Binder design against a bacterial YCII-related protein

The chemical problem at this site was how to cover a surface that mixes aromatic rings and a proline with carboxylates and amides. Burying the rings can be favorable, but the polar groups among them give up water in the process and need partners in return. The target was a bacterial YCII-related domain-containing protein, and the binder was a helical minibinder of 85 residues. Every structure and outcome described here was computed, and nothing was measured in the laboratory.

Target sequence: MARAQLLQFIYTLEPVRPEVVTDPNVWTEKDEQTFQRHWAYLSKATEEGIVILAGRAQDGQGPAICVFEAKSEAEARTFMESDPFVAEGFARARLHPFRVALQRKQKI

Starting binder sequence: DELAELLRRFEELAKLVEKTDDEDFKFNLERMRKHIRRLAAKLEAAEKSGSGSKKAQKAREKLISILKSYIEQLETFLKSEEENQ

In the starting model, the binder's helix 2 lay against the target's V21 to N25 stretch and its W27, E29, E32 and F35, with binder D24 reaching target R56. Helix 3 ran past the target's E29, E32, Q36 and W39. A script chose the substitutions, all in the binder, and each mutant was built on and compared with the incumbent, the best design up to that point.

1. K62F, in helix 3, left predicted affinity about the same. The lysine had formed a salt bridge with the target's E29, whereas the phenylalanine rested against target Q33. The new packing may have offset the lost ion pair, or neither mattered much. The starting design stayed.

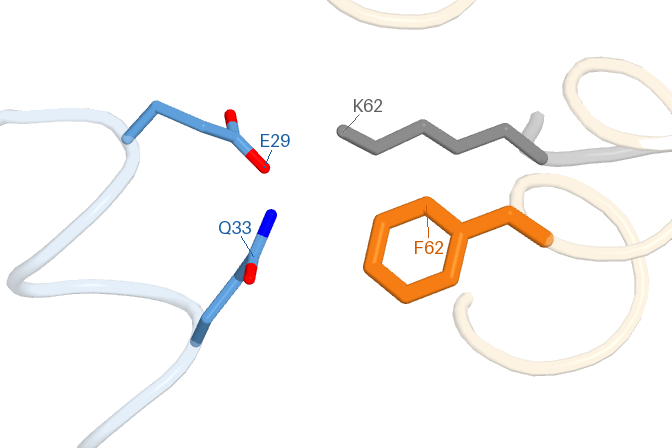
K62F beside target E29 and Q33, with the old side chain in gray, the new one in orange and target residues in blue. In every panel, a dashed line is a polar contact in that particular model; the description keeps to bonds found in a majority of the models.

2. E30R, in helix 2, was neither favored nor disfavored by the calculation. The glutamate had leaned on the target's P24, which the arginine only grazed. Tolerance of a charge reversal suggested a peripheral position, and the substitution was not kept.

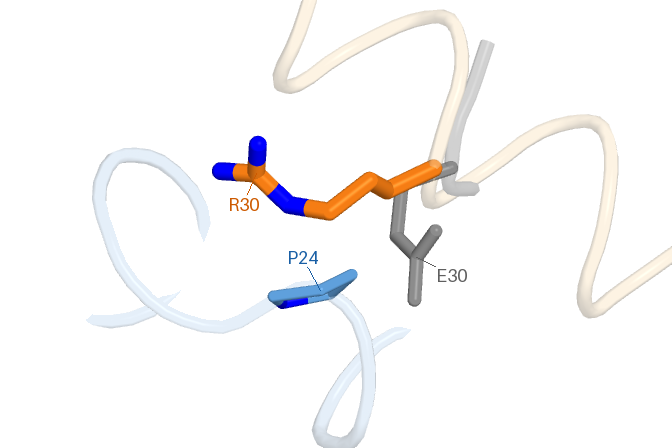
E30R next to target P24.

3. E23D with R31Q, both in helix 2, was predicted to bind far worse. E23 had only brushed the target's Q58, but R31 had lain against target P24, W27, E32 and F35 and formed a salt bridge with E32. The mutant could not be placed reliably on the target. Losing the arginine was the likelier cause, though this pair could not establish that.

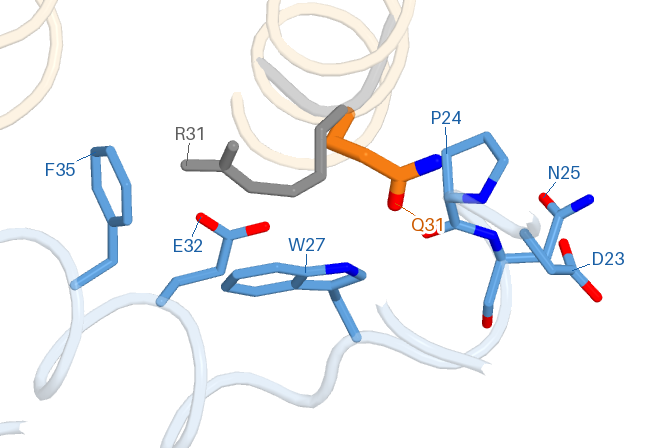
R31Q, laid onto the earlier design's pose, with target D23, P24, N25, W27, E32 and F35.

4. R31F alone was predicted to impair binding severely, again leaving the binding mode uncertain. Phenylalanine might seem a natural neighbor for the target's W27 and F35, but it offers nothing to target E32. Arginine probably suited this spot because it can lie along aromatic rings while pairing with a carboxylate.

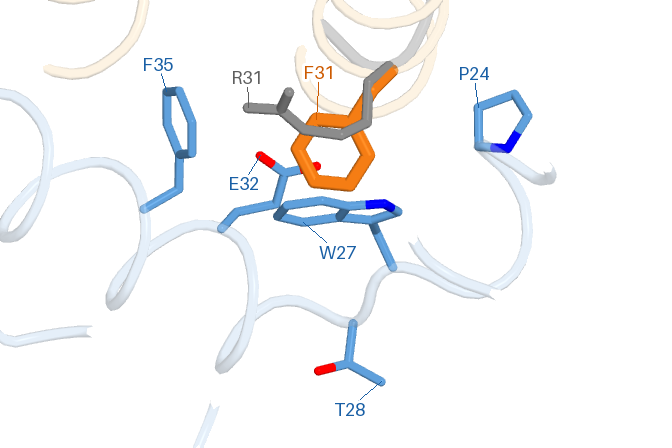
R31F, superposed on the earlier design's pose, with target P24, W27, T28, E32 and F35.

5. K34R in helix 2 with Y70D in helix 3 was superior by the score. R34 preserved the lysine's packing against the target's P24 and N25 and its hydrogen bond to N25. Position 70 exchanged a hydrogen bond to target E32 for one to Q36, while the binder's R31 lost touch with P24. The contacts changed more at position 70, but neither substitution was tested alone. This mutant became the incumbent.

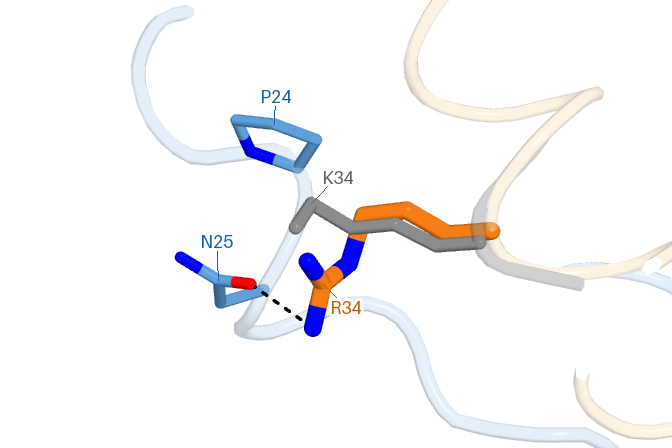
K34R against target P24 and N25.

6. K62F, now on the new incumbent, again made no appreciable difference to the score. As before, the salt bridge to the target's E29 gave way to packing against Q33. The exchange was thus neutral in both backgrounds, and the lysine stayed.

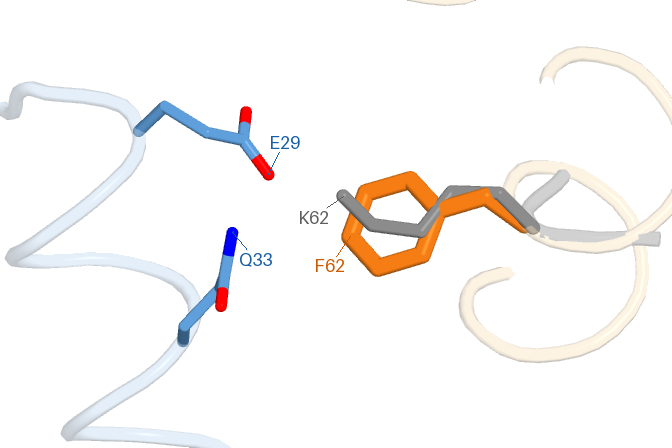
K62F near target E29 and Q33.

7. R31I in helix 2 with S69N in helix 3 had a much lower predicted affinity. The arginine had contacted the target's W27, E32 and F35, and the serine had hydrogen-bonded to target Q36. No dependable model of the complex emerged. Isoleucine cannot pair with E32, so the result fitted the earlier losses at position 31, although S69N may have contributed.

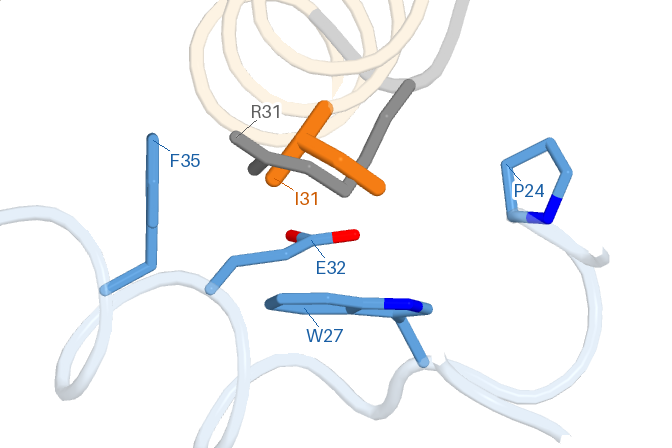
R31I among target P24, W27, E32 and F35.

8. S69H was disfavored by the calculation. The histidine reached the target's F35, Q36 and W39, but the serine's hydrogen bond to Q36 disappeared, as did the one from the binder's D70. The ring may have been too bulky here, disturbing the polar arrangement around Q36 for packing that did not repay it.

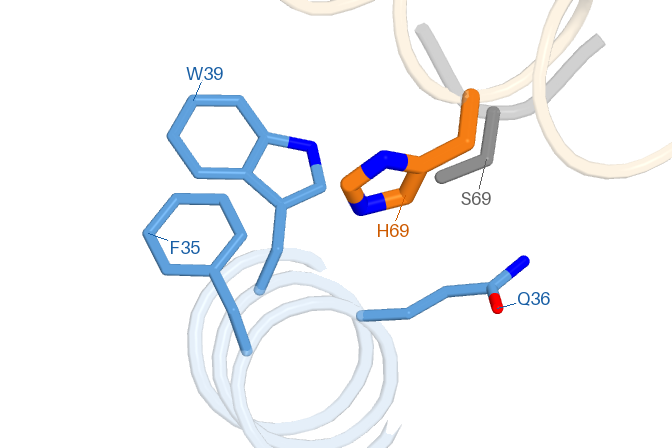
S69H facing target F35, Q36 and W39.

9. R38F in helix 2 with E72M in helix 3 was predicted to bind worse. R38 had formed a salt bridge with the target's E29, which the phenylalanine scarcely reached. M72 removed a negative charge from near target E47 and settled against W39. That exchange looked helpful, making the lost salt bridge the more plausible culprit, but the effects were not separated.

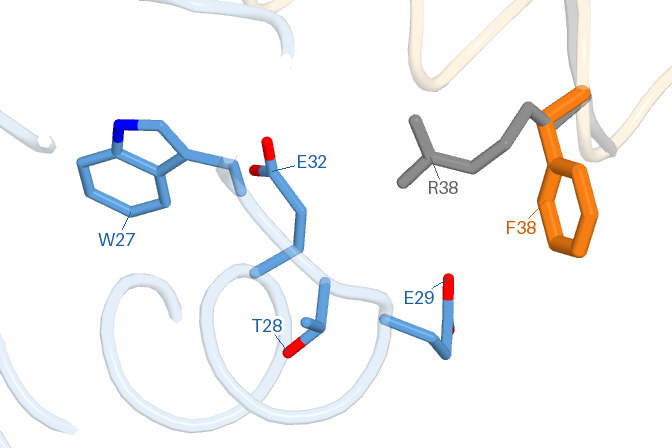
R38F with target W27, T28, E29 and E32.

10. D22E, in the loop before helix 2, with E23G, at the start of that helix, left predicted binding essentially unchanged. Both old residues had skimmed the target's Q58, and neither replacement held a lasting contact. Elsewhere, binder D24 gained a hydrogen bond to Q58, and the backbone of binder Q85 gained one to target K107. These shifts brought no net benefit, and the incumbent stood.

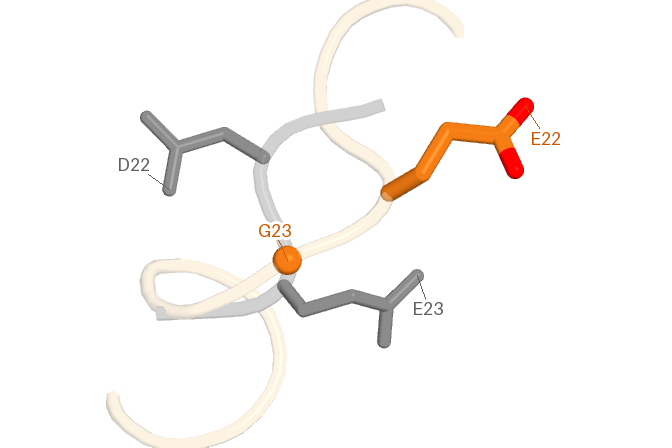
D22E and E23G, with the old binder laid onto the new pose and no target residue close enough to draw.

11. D70E with E72Y, both in helix 3, was inferior by the score. The longer acid at position 70 lost the hydrogen bond to the target's Q36. The tyrosine removed the charge near target E47 and lay against W39, but the binder's T76 lost its own contact with that ring. Either loss could have mattered, and for a second time a larger, uncharged residue at position 72 appeared in a disfavored pair.

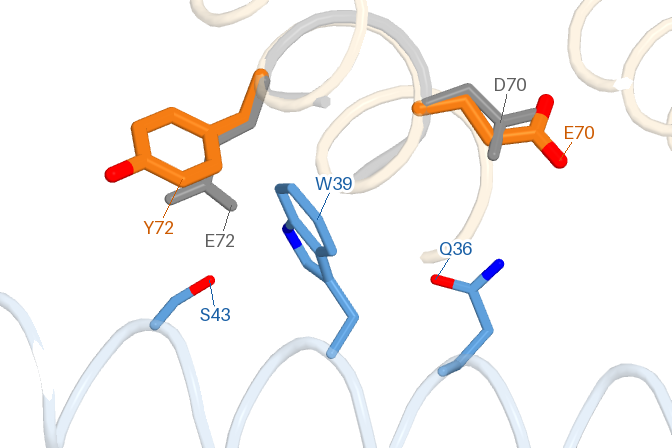
E72Y and D70E with target Q36, W39 and S43.

12. D22Q in the loop with H35S in helix 2 scored about level with the incumbent and was not retained. Position 22 lost its faint contact with the target's Q58. The serine still touched target E32 but lacked the histidine's hydrogen bond to E29, and binder R34 slipped off P24. A new salt bridge from binder K42 to E29 may have compensated.

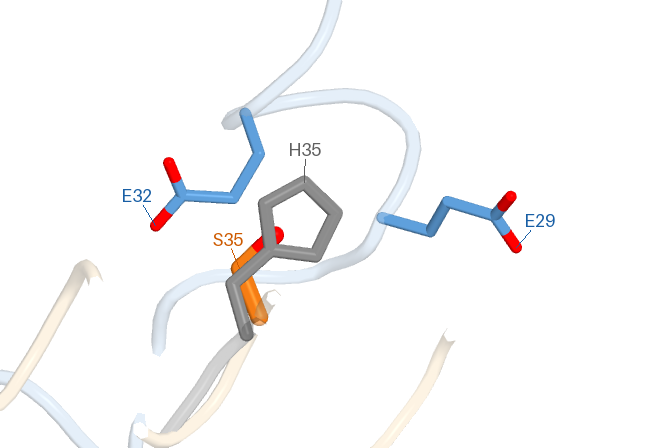
H35S beside target E29 and E32.

13. L39V in helix 2 with Q73V in helix 3 was predicted to improve binding. Position 39 had hardly met the target's E29 and now made no persistent contact. V73 kept the glutamine's packing against target W39 but gave up its hydrogen bond to Q36. Binder S69 and D70 also lost their hydrogen bonds to Q36, with S69 now simply resting against it, and I66 drew away. A compact nonpolar group beside the tryptophan may have outweighed these losses, though Q73V was never isolated. Both valines were carried forward.

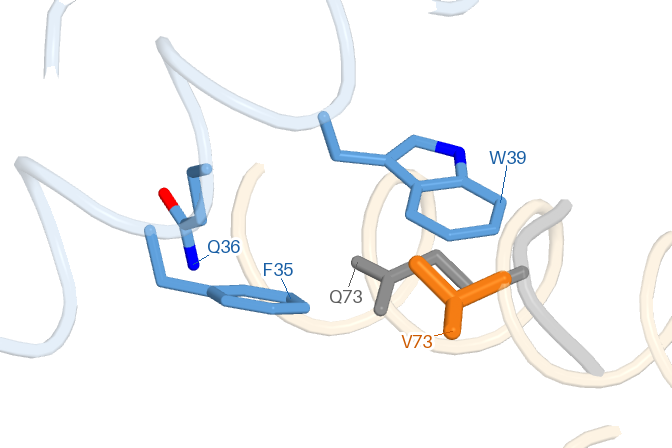
Q73V with target F35, Q36 and W39.

14. E72D, in helix 3, raised predicted affinity. The glutamate had made only glancing contact with the target's W39, whereas the aspartate hydrogen-bonded to it. With the charge unchanged, the likely explanation was geometric: one methylene fewer placed the carboxylate where it could accept a bond from the indole NH, which the methionine and tyrosine tried earlier had not been modelled doing. This mutant became the incumbent.

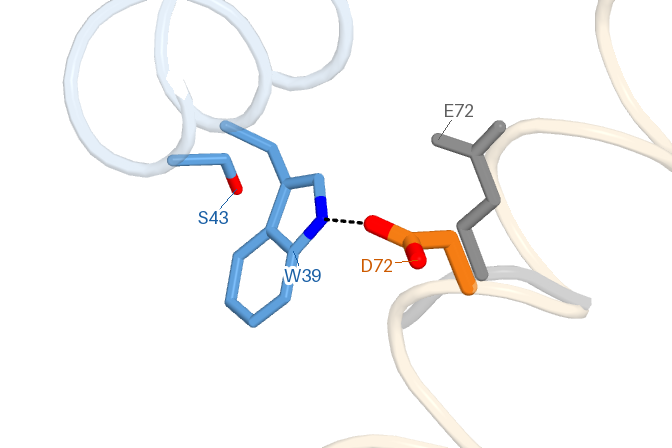
E72D near target W39 and S43.

15. V39Y, in helix 2, lowered predicted affinity. The valine had been marginal to the target's E29, while the tyrosine both pressed against it and donated a hydrogen bond. However, the salt bridge from binder K62 to E29 was lost. Since K62F had removed that bridge without penalty, its loss was an incomplete explanation, and crowding around E29 may also have played a part.

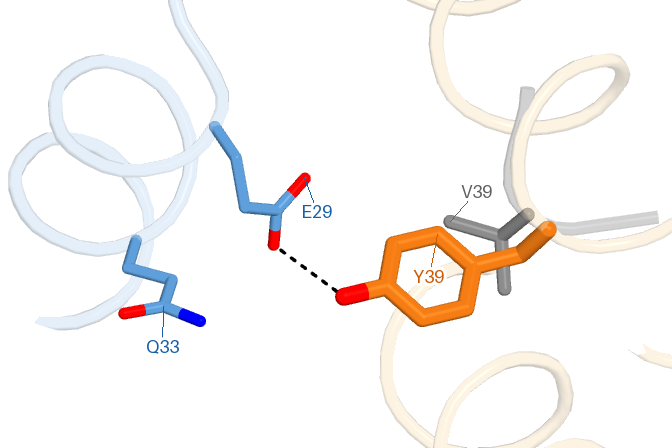
V39Y with target E29 and Q33.

16. K58A with E83L, at opposite ends of helix 3, had no clear effect on predicted binding. Position 58 stayed clear of the target as either residue. Position 83 kept its hydrogen bond to target K107, which ran through the backbone and so did not require a glutamate. Neither substitution was adopted.

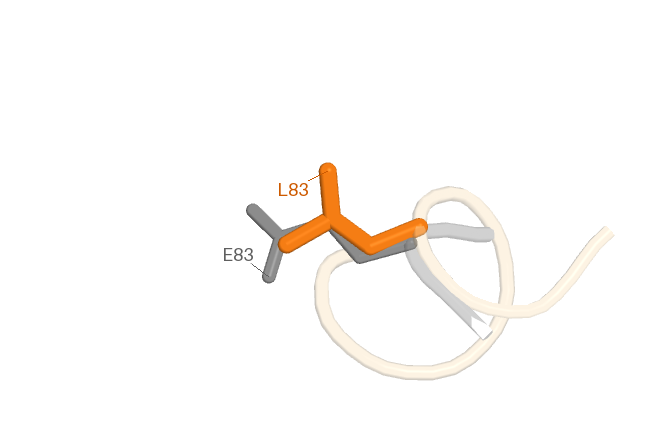
E83L, with no target residue near enough to be shown.

17. L16E, in helix 1, was neutral by the score. Neither side chain engaged the target consistently, as expected for a position away from the interface, and the leucine remained.

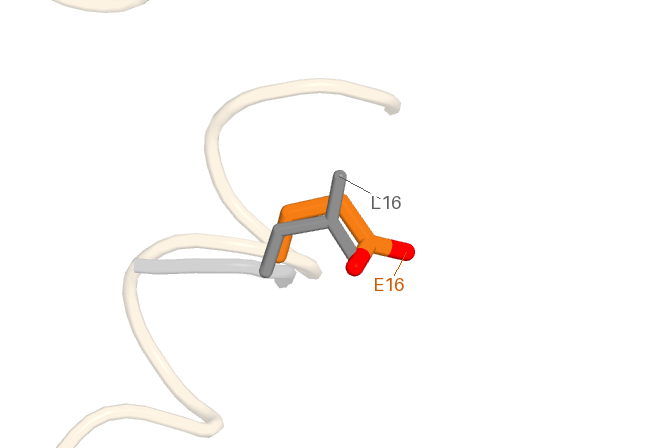
L16E, with no target residue within drawing range.

18. F27M with R31H, both in helix 2, was strongly disfavored by the calculation. F27 had covered the target's V21, T22, D23 and P24, while R31 had contacted W27 and paired with E32. The mutant's position on the target could not be predicted with confidence. Histidine is shorter than arginine and usually neutral, so it probably could not replace that ion pair. The cost of F27M itself remained unknown.

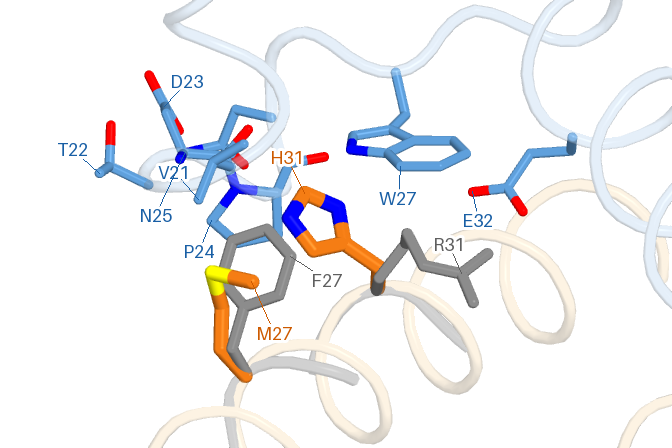
F27M and R31H, laid onto the earlier design's pose, with target V21, T22, D23, P24, N25, W27 and E32.

19. E83L alone was predicted to bind about as well as the incumbent. This time the backbone hydrogen bond to the target's K107 was absent, with no evident cost, suggesting that this terminal contact contributed little. The glutamate was retained.

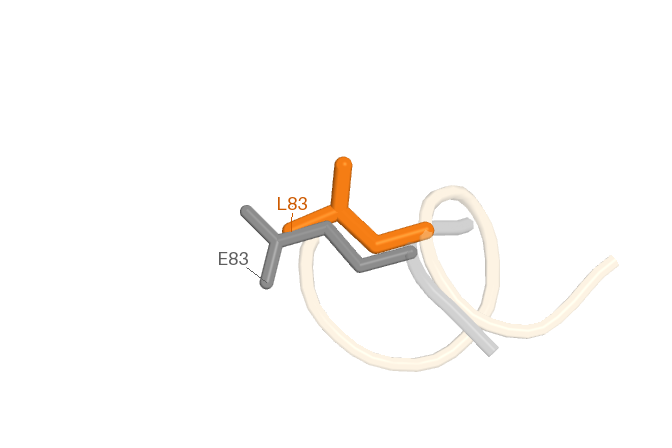
E83L, with no target residue close enough to appear.

The best design overall was mutant 14, which carried K34R, L39V, Y70D, E72D and Q73V. It was far superior to the starting design by the score, and its interface was predicted with confidence.

Final binder sequence: DELAELLRRFEELAKLVEKTDDEDFKFNLERMRRHIRRVAAKLEAAEKSGSGSKKAQKAREKLISILKSDIDVLETFLKSEEENQ

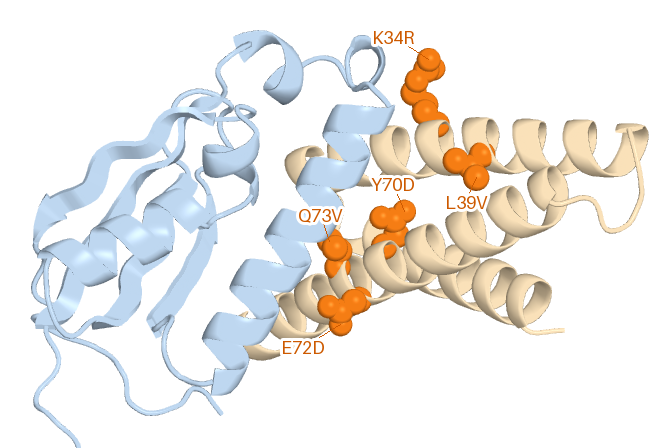
The final complex, with the target in pale blue, the binder in pale orange and the side chains that differ from the start as orange spheres.

Above all, the predictions favored arginine at binder position 31, lying against the target's W27 and paired with E32. Every mutant lacking it was predicted to bind far worse, including the single substitution R31F. Around it, binder F27 covered target V21 to P24, R34 hydrogen-bonded to N25, and D24 paired with R56, although their individual contributions were not established. Target E29 was met by binder H35, R38 and K62. Of these, H35 and K62 appeared replaceable, while R38 seemed prudent to keep.

Along the binder's helix 3, the calculations favored compact side chains facing the target's Q36 and W39: serine at 69, aspartate at 72 to hydrogen-bond to the tryptophan, and, less certainly, valine at 73 against F35 and W39, with T76 alongside. Hydrogen bonds to Q36 were not indispensable, and binder positions 16, 22, 23, 30, 58 and 83 tolerated the changes tried. The things to avoid, by these predictions, were replacing R31 and adding bulk at binder positions 39, 69 and probably 72, where larger side chains made new contacts in mutants that were nonetheless predicted to bind worse.